User: What surface does this 76-residue minibinder cover on its target, a RimK/LysX family protein from Xanthocytophaga?

Target: MEGLRQIIGRFDRIDLPDFGAINIGAKIDTGAYSSAIHCSKIKLYKKKGKRYISFHILDSHIPVIEHRRYITSRFRKKKVRSSSGHVEKRYFIETYIILFGEKILVEFSLSDRENMRFPVLLGRKMLKNRFLVDVALIDVSYHQKMGQSDSEKNNPDFMGLDIDAEE

Starting binder: MRREEAEKKLKAILAKFKKLEGDEEFRKGLELYKKEMSEEEMLRFVLATPNYSVEEIFQIMYNAIMQPYLAKEVAQ

Co-folded model of the target and the binder:
Amino acid sequence: MEGLRQIIGRFDRIDLPDFGAINIGAKIDTGAYSSAIHCSKIKLYKKKGKRYISFHILDSHIPVIEHRRYITSRFRKKKVRSSSGHVEKRYFIETYIILFGEKILVEFSLSDRENMRFPVLLGRKMLKNRFLVDVALIDVSYHQKMGQSDSEKNNPDFMGLDIDAEE
Amino acid sequence: MRREEAEKKLKAILAKFKKLEGDEEFRKGLELYKKEMSEEEMLRFVLATPNYSVEEIFQIMYNAIMQPYLAKEVAQ
């Protein structure tokens, strides 16, 4: 048990329970420190002295219900260094995800970029000390969630391996 | 096999939503959410959350319904 961490693949599916979203595609992005959500229509509000941010996650990149607007007061603005080396300010939100049956509070930058392949990127900040990444695997958490039989759980071929993928 | 279990869970979830019929905020939330979630779609949602309790599924569905209303209330 000591030193064993949950194995996660290169892609998975997560739930965002406070937003009512399930099975959202997520890339395991060891090349990034911060986690990110692809979103659009980022807007700021102030009501009764409290600040809010809203955004739309279910753009054309999410297979769940289209065009949902989400709002939270749990956000902050942070300086980040872009891929070009330019320092810019981005908004970050905090929200729970469900992954491997565990409710994990994760900080996400809000990325307004249309060329992202997955709506969610999980970066090293939340991966550290939780997971070992096996690039040969996908949907390990999702397969566990969907309920393989106990005999299937004891078969290594059902532990999230894509038997047909050969690679 | 899991469909029968999911149908039992859905029945319980619908009973929880029925208790909210008189809740003004829920009614407004449902109206904004529109009638996008039929019973068949709710069943698919239950089937997609097999390790979740009735209460957990109900809360996640409730949050999905209420997010647009909460966003509108803050934006006003």

Advisor: It covers target residues from D15 to I22, nearby I98, a patch around Y45, Y52 and I71, and a helix end at K145 and M146. Binder helix 4 makes most of the contacts, joined by helix 3 and the loop between them. All structures here, and every gain, loss or tie, are computed rather than measured.

User: With that design as the baseline, what does A to V at position 71 do? Binder A71, in helix 4, rests against target R69 and I71.

Advisor: Predicted binding is much weaker, and no reliable bound arrangement emerges. Valine's branched side chain may crowd this contact or suit the helix less well.

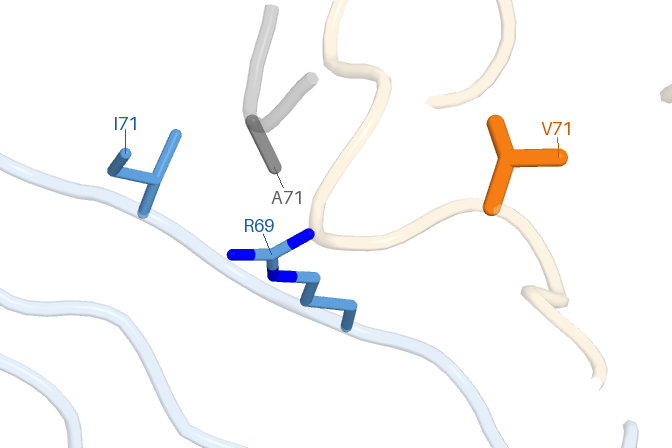
A to V at position 71, overlaid on the earlier pose, with the old side chain gray, the new one orange and target R69 and I71 blue. Dashes in these pictures mark polar contacts in a single prediction; the text goes by what most predictions agree on, which may be fewer bonds.

User: Binder A75 lies against target Y45. What about A to I at position 75?

Advisor: This also makes predicted binding much weaker. The binder cannot be placed with confidence, perhaps because isoleucine, like valine, branches close to the backbone.

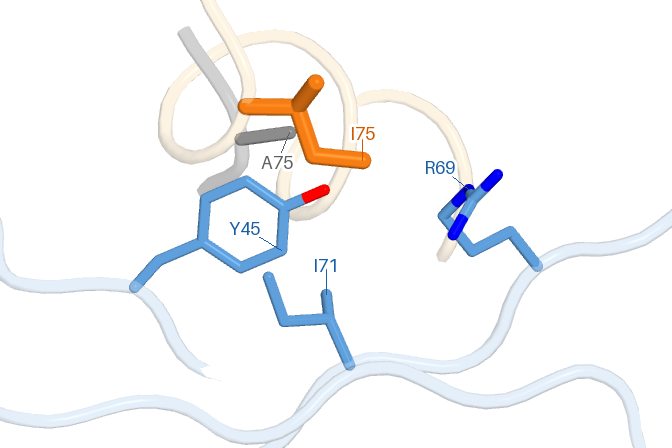
A to I at position 75, with target Y45, R69 and I71.

User: And A to F at position 75, at that same contact?

Advisor: Predicted binding is weaker. Phenylalanine still meets target Y45, but binder P50 loses its contact with target K145. The ring seems easier to accommodate than isoleucine, though it offers no advantage over alanine.

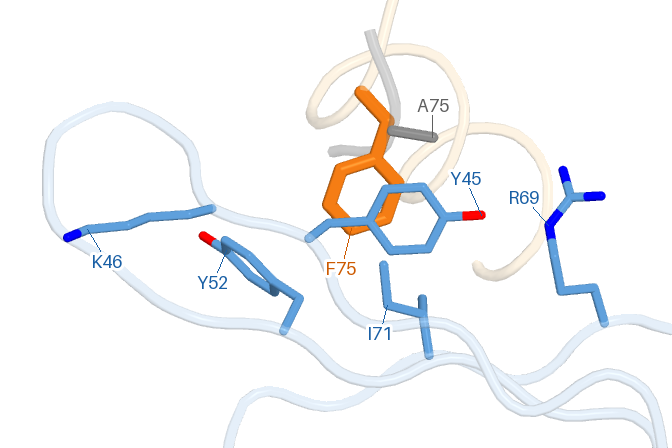
A to F at position 75, with target Y45, K46, Y52, R69 and I71.

User: Binder Q67, in helix 4, touches target F19 and hydrogen-bonds to the backbone of target I71. How does Q to N at position 67 fare?

Advisor: The result is much weaker predicted binding, with no dependable pose. Asparagine keeps the amide but is one carbon shorter, so it may not reach the same partner.

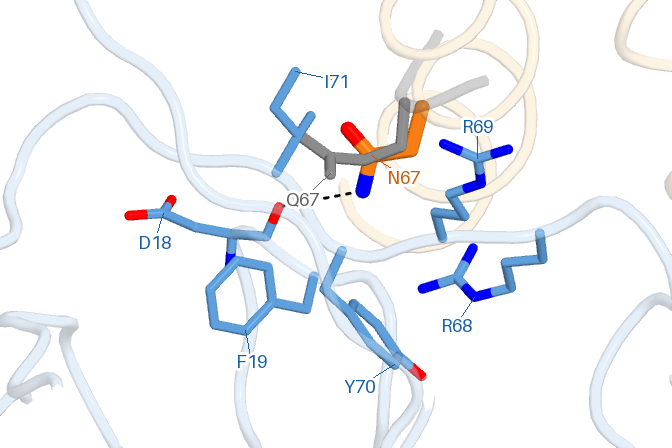
Q to N at position 67, with target residues including F19 and I71.

User: In the loop, binder Y52 hydrogen-bonds to target D15 and leans on target I98. What happens with Y to F at position 52?

Advisor: Predicted binding becomes much weaker. The ring still contacts target I98, but the bond to D15 disappears with the hydroxyl. That suggests the tyrosine's polar tip matters greatly.

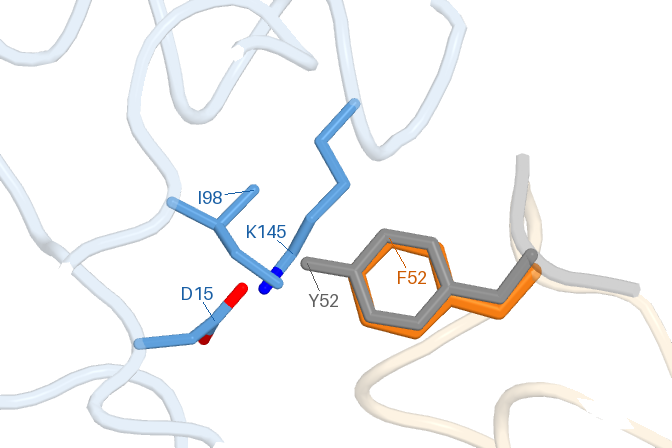
Y to F at binder position 52, with target D15, I98 and K145.

User: What about Q to E at position 67, where glutamine meets target F19 and the I71 backbone?

Advisor: Binding is predicted to be much weaker, and the placement is uncertain. Glutamate has glutamine's length but adds a charge and lacks its hydrogen-bond donor, either of which could be responsible.

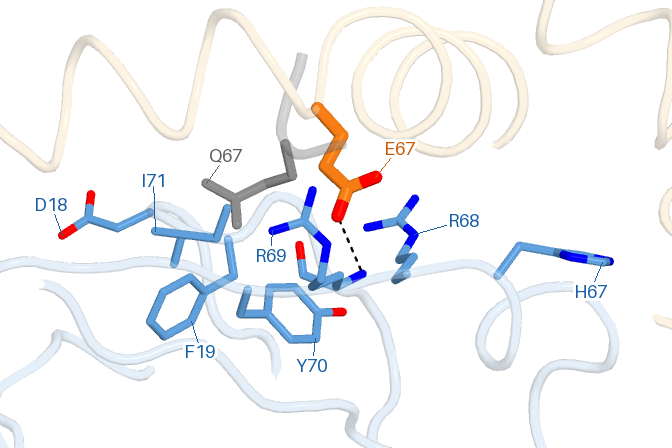
Q to E at position 67, with target residues including D18, F19 and I71.

User: Binder A64, in helix 4, sits against target G20. What does A to G at position 64 give?

Advisor: Stronger predicted binding, so this becomes the baseline. The glycine only grazes target F19 and G20, and the binder shifts. Binder Y33 now contacts target R68, binder Y52 lies against target D15, and binder L70 reaches target I71. Glycine usually destabilizes a helix, but losing the methyl group may let this one settle more favorably.

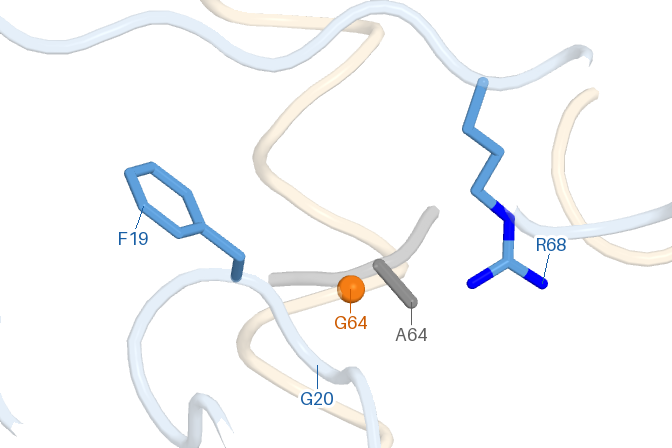
A to G at position 64, with target F19, G20 and R68.

User: On that baseline, binder P50 in the loop touches target M146. How about P to L at position 50?

Advisor: Predicted binding is much weaker, without a trustworthy model of the complex. Proline restricts the backbone and may hold the loop in a shape that leucine cannot maintain.

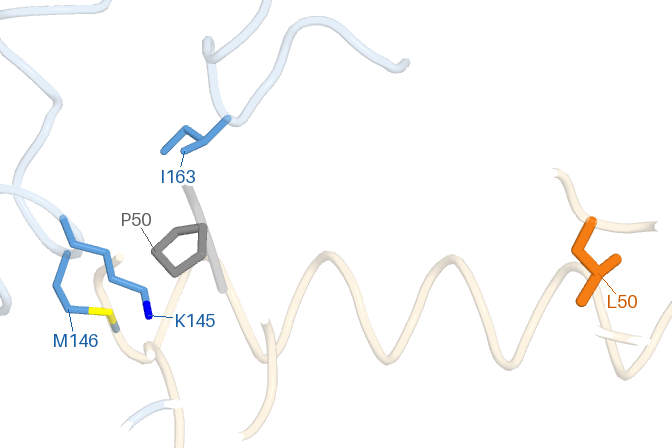
P to L at position 50, overlaid on the earlier pose, with target K145, M146 and I163.

User: Next door, binder N51 rests on target K145. What follows from N to T at position 51?

Advisor: Predicted binding is stronger, and T51 joins G64 in the baseline. Threonine keeps the contact with target K145 and hydrogen-bonds to its backbone, as asparagine does in the starting design. Binder Y52 also gains contact with target K145, and binder L70 with the target's own Y52. The less flexible threonine may help position the loop in the shifted pose.

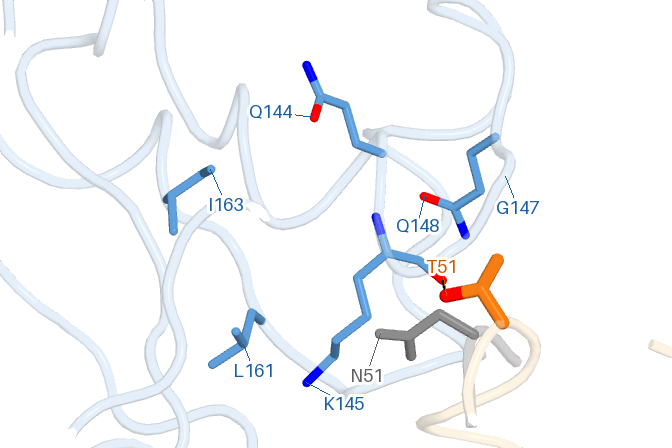
N to T at position 51, with target residues including Q144, K145 and G147.

User: Binder N63, in helix 4, hydrogen-bonds to the backbone of target P17 and touches target D18. What about N to Y at position 63?

Advisor: That replacement gives weaker predicted binding. Tyrosine lies against both residues without the hydrogen bond, and its large ring may fit awkwardly there.

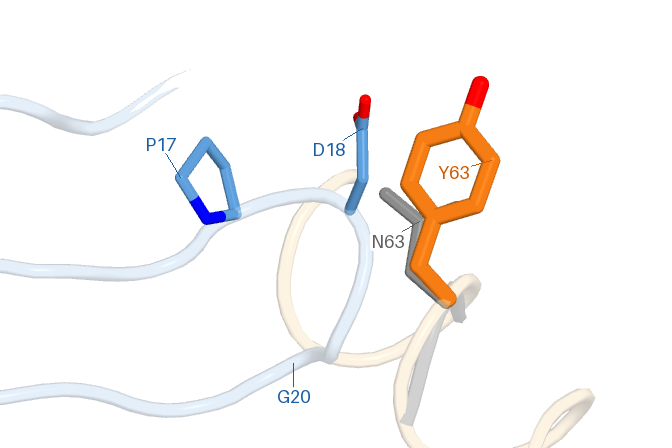
N to Y at position 63, with target P17, D18 and G20.

User: Binder A75 now only brushes target Y45. How does A to S at position 75 compare?

Advisor: Predicted binding is about the same, so alanine stays. Serine makes fuller contact with target Y45 without evident benefit, suggesting that either small side chain fits.

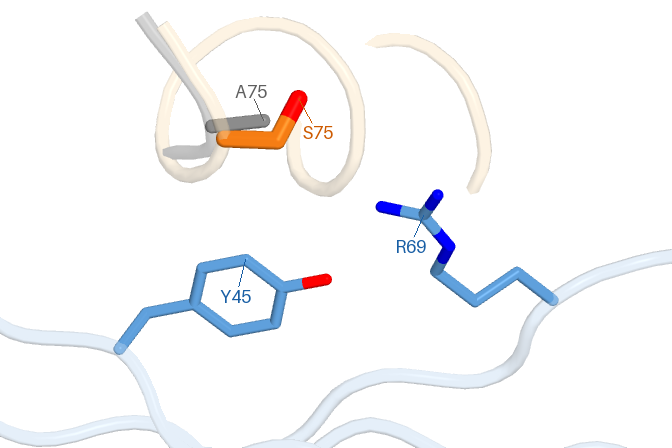
A to S at position 75, with target Y45 and R69.

User: And N to G at position 63, replacing the asparagine that meets target P17 and D18?

Advisor: Predicted binding is essentially unchanged, and the baseline keeps N63. Glycine just skims target P17 through G20, while binder I60 gains contacts with target I22 and I98. The asparagine's hydrogen bond may be dispensable, or the new packing may offset its loss.

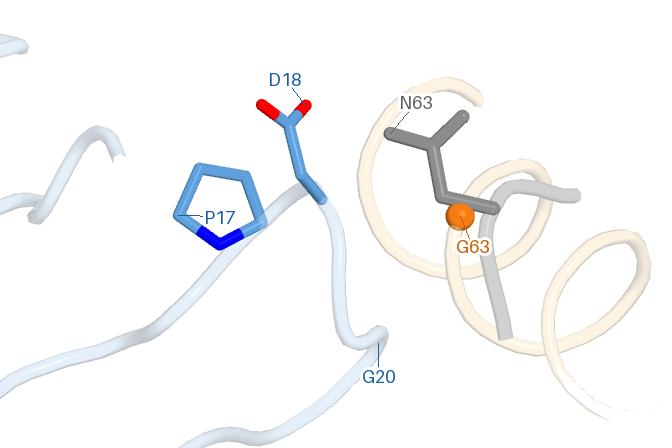
N to G at position 63, with target P17, D18 and G20.

User: Binder Q67 still touches target F19 and bonds to the I71 backbone. What does Q to N at position 67 do on this baseline?

Advisor: Predicted binding is weaker in this round. Asparagine bonds instead to the backbones of target H67 and R69 and touches target Y70. Binder E36 loses a salt bridge to target R68, and binder L70 loses target Y52. The shorter amide apparently finds other partners at a cost elsewhere.

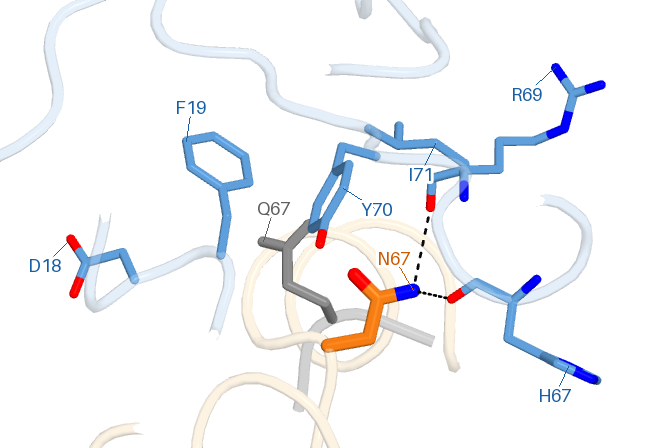
Q to N at position 67, with target residues including H67, R69, Y70 and I71.

User: Binder Y52 now hydrogen-bonds to target D15 and lies against both D15 and K145. What about Y to K at position 52?

Advisor: Predicted binding is much weaker, with no convincing pose. Lysine could in principle pair with target D15, but it lacks the ring and may be repelled by target K145.

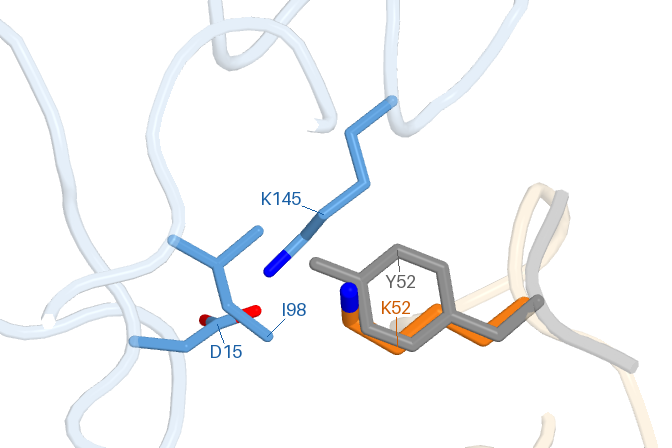
Y to K at binder position 52, overlaid on the earlier pose, with target D15, I98 and K145.

User: Back at the asparagine beside target P17 and D18, how does N to I at position 63 fare?

Advisor: Much weaker binding is predicted, and the binder's position is unresolved. Since glycine is tolerated, losing the hydrogen bond seems an insufficient explanation. Branched bulk close to the target backbone is a likelier cause.

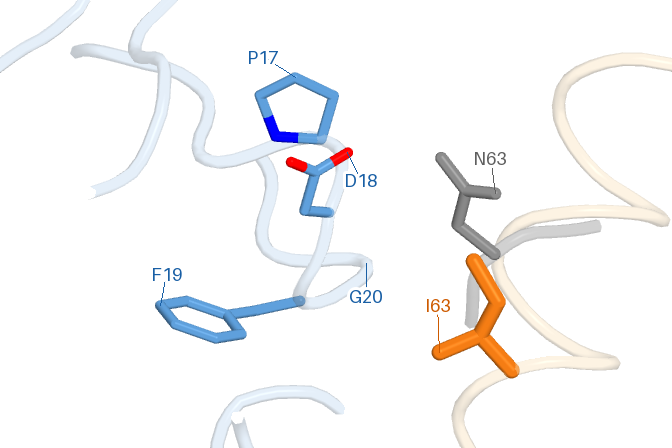
N to I at position 63, with target P17, D18, F19 and G20.

User: With T51 present, binder P50 still contacts target M146. What does P to L at position 50 do here?

Advisor: Again, predicted binding is much weaker. Leucine has no consistent target contact, binder T49 loses target I22, and binder L70 loses target Y52. Binder E40 instead touches target P63, and binder E41 touches target I62 and V64. These scattered changes fit the idea that proline's hold on the loop supports the wider interface.

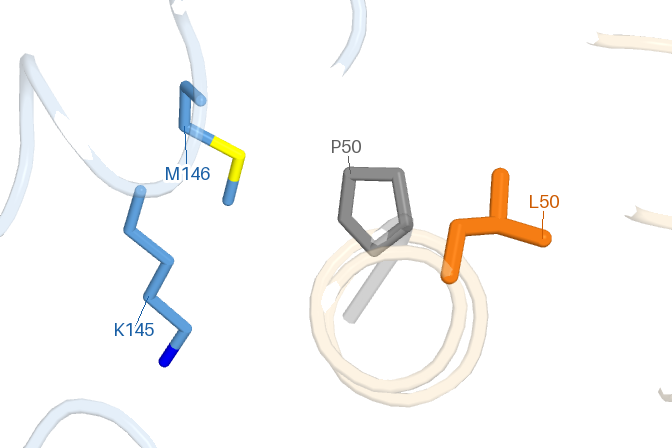
P to L at position 50, with target K145 and M146.

User: Binder L70, in helix 4, nestles against target Y52 and I71. What about L to P at position 70?

Advisor: It leaves predicted binding much weaker. The binder shifts, proline hardly reaches target I71, and binder V74 loses target Y52 and I71. Proline lacks the backbone NH that a helix uses for hydrogen bonding, so it probably distorts this stretch as well as removing leucine's packing.

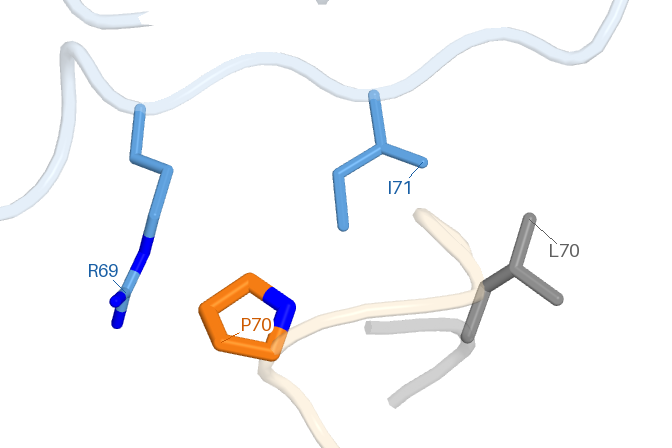
L to P at position 70, with the old binder overlaid on the new pose and target R69 and I71 shown.

User: And Y to D at position 52, replacing the binder tyrosine that meets target D15 and K145?

Advisor: Predicted binding is much weaker, and no bound arrangement is reliable. Aspartate removes the ring and would probably put a negative charge near the negative target D15.

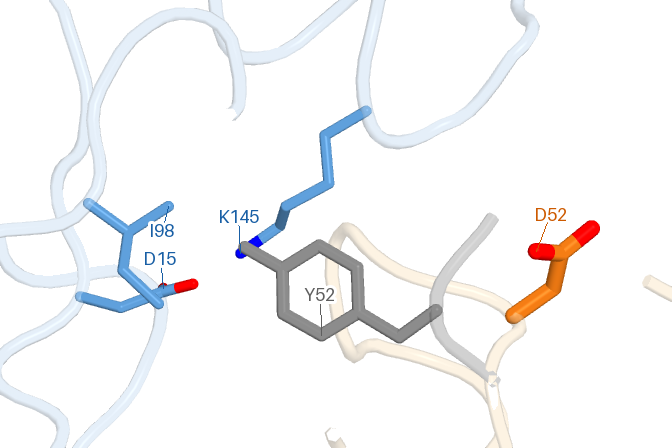
Y to D at binder position 52, overlaid on the earlier pose, with target D15, I98 and K145.

User: Which design is best overall?

Advisor: The one carrying A to G at position 64 and N to T at position 51. Its predicted binding is much stronger than the starting design's, and its interface is modelled with confidence.

Final binder: MRREEAEKKLKAILAKFKKLEGDEEFRKGLELYKKEMSEEEMLRFVLATPTYSVEEIFQIMYNGIMQPYLAKEVAQ

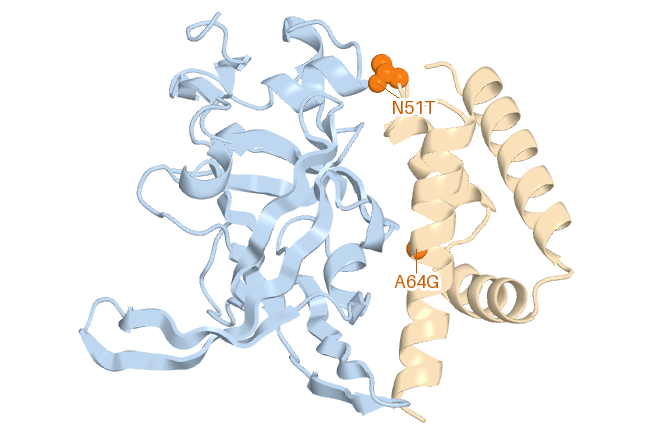
The whole final complex, with the target pale blue, the binder pale orange and the side chains that differ from the start as orange spheres.

User: What does this target want from a binder?

Advisor: In the binder's loop, the predictions favor proline at 50 against target M146, threonine at 51 bonding to the target K145 backbone, and tyrosine at 52 offering its hydroxyl to target D15.

Along helix 4, they favor little bulk facing target P17 through G20: asparagine or glycine at 63, and glycine at 64. Glutamine at 67 appears to supply the reach and the amide for the target I71 backbone. Leucine at 70 and valine at 74 give hydrophobic cover to target Y52 and I71, while small residues are preferred at 71 (alanine) and 75 (alanine or serine). Binder E36, F45, T49, I60, E73 and Q76 also make contacts, but like V74 they are never replaced, so their importance is untested.

The predictions argue against bulky or branched replacements at 63, 71 and 75, shortening or charging Q67, trading the binder's Y52 for phenylalanine or a charged residue, swapping the loop's proline for leucine, and putting proline into helix 4 at 70.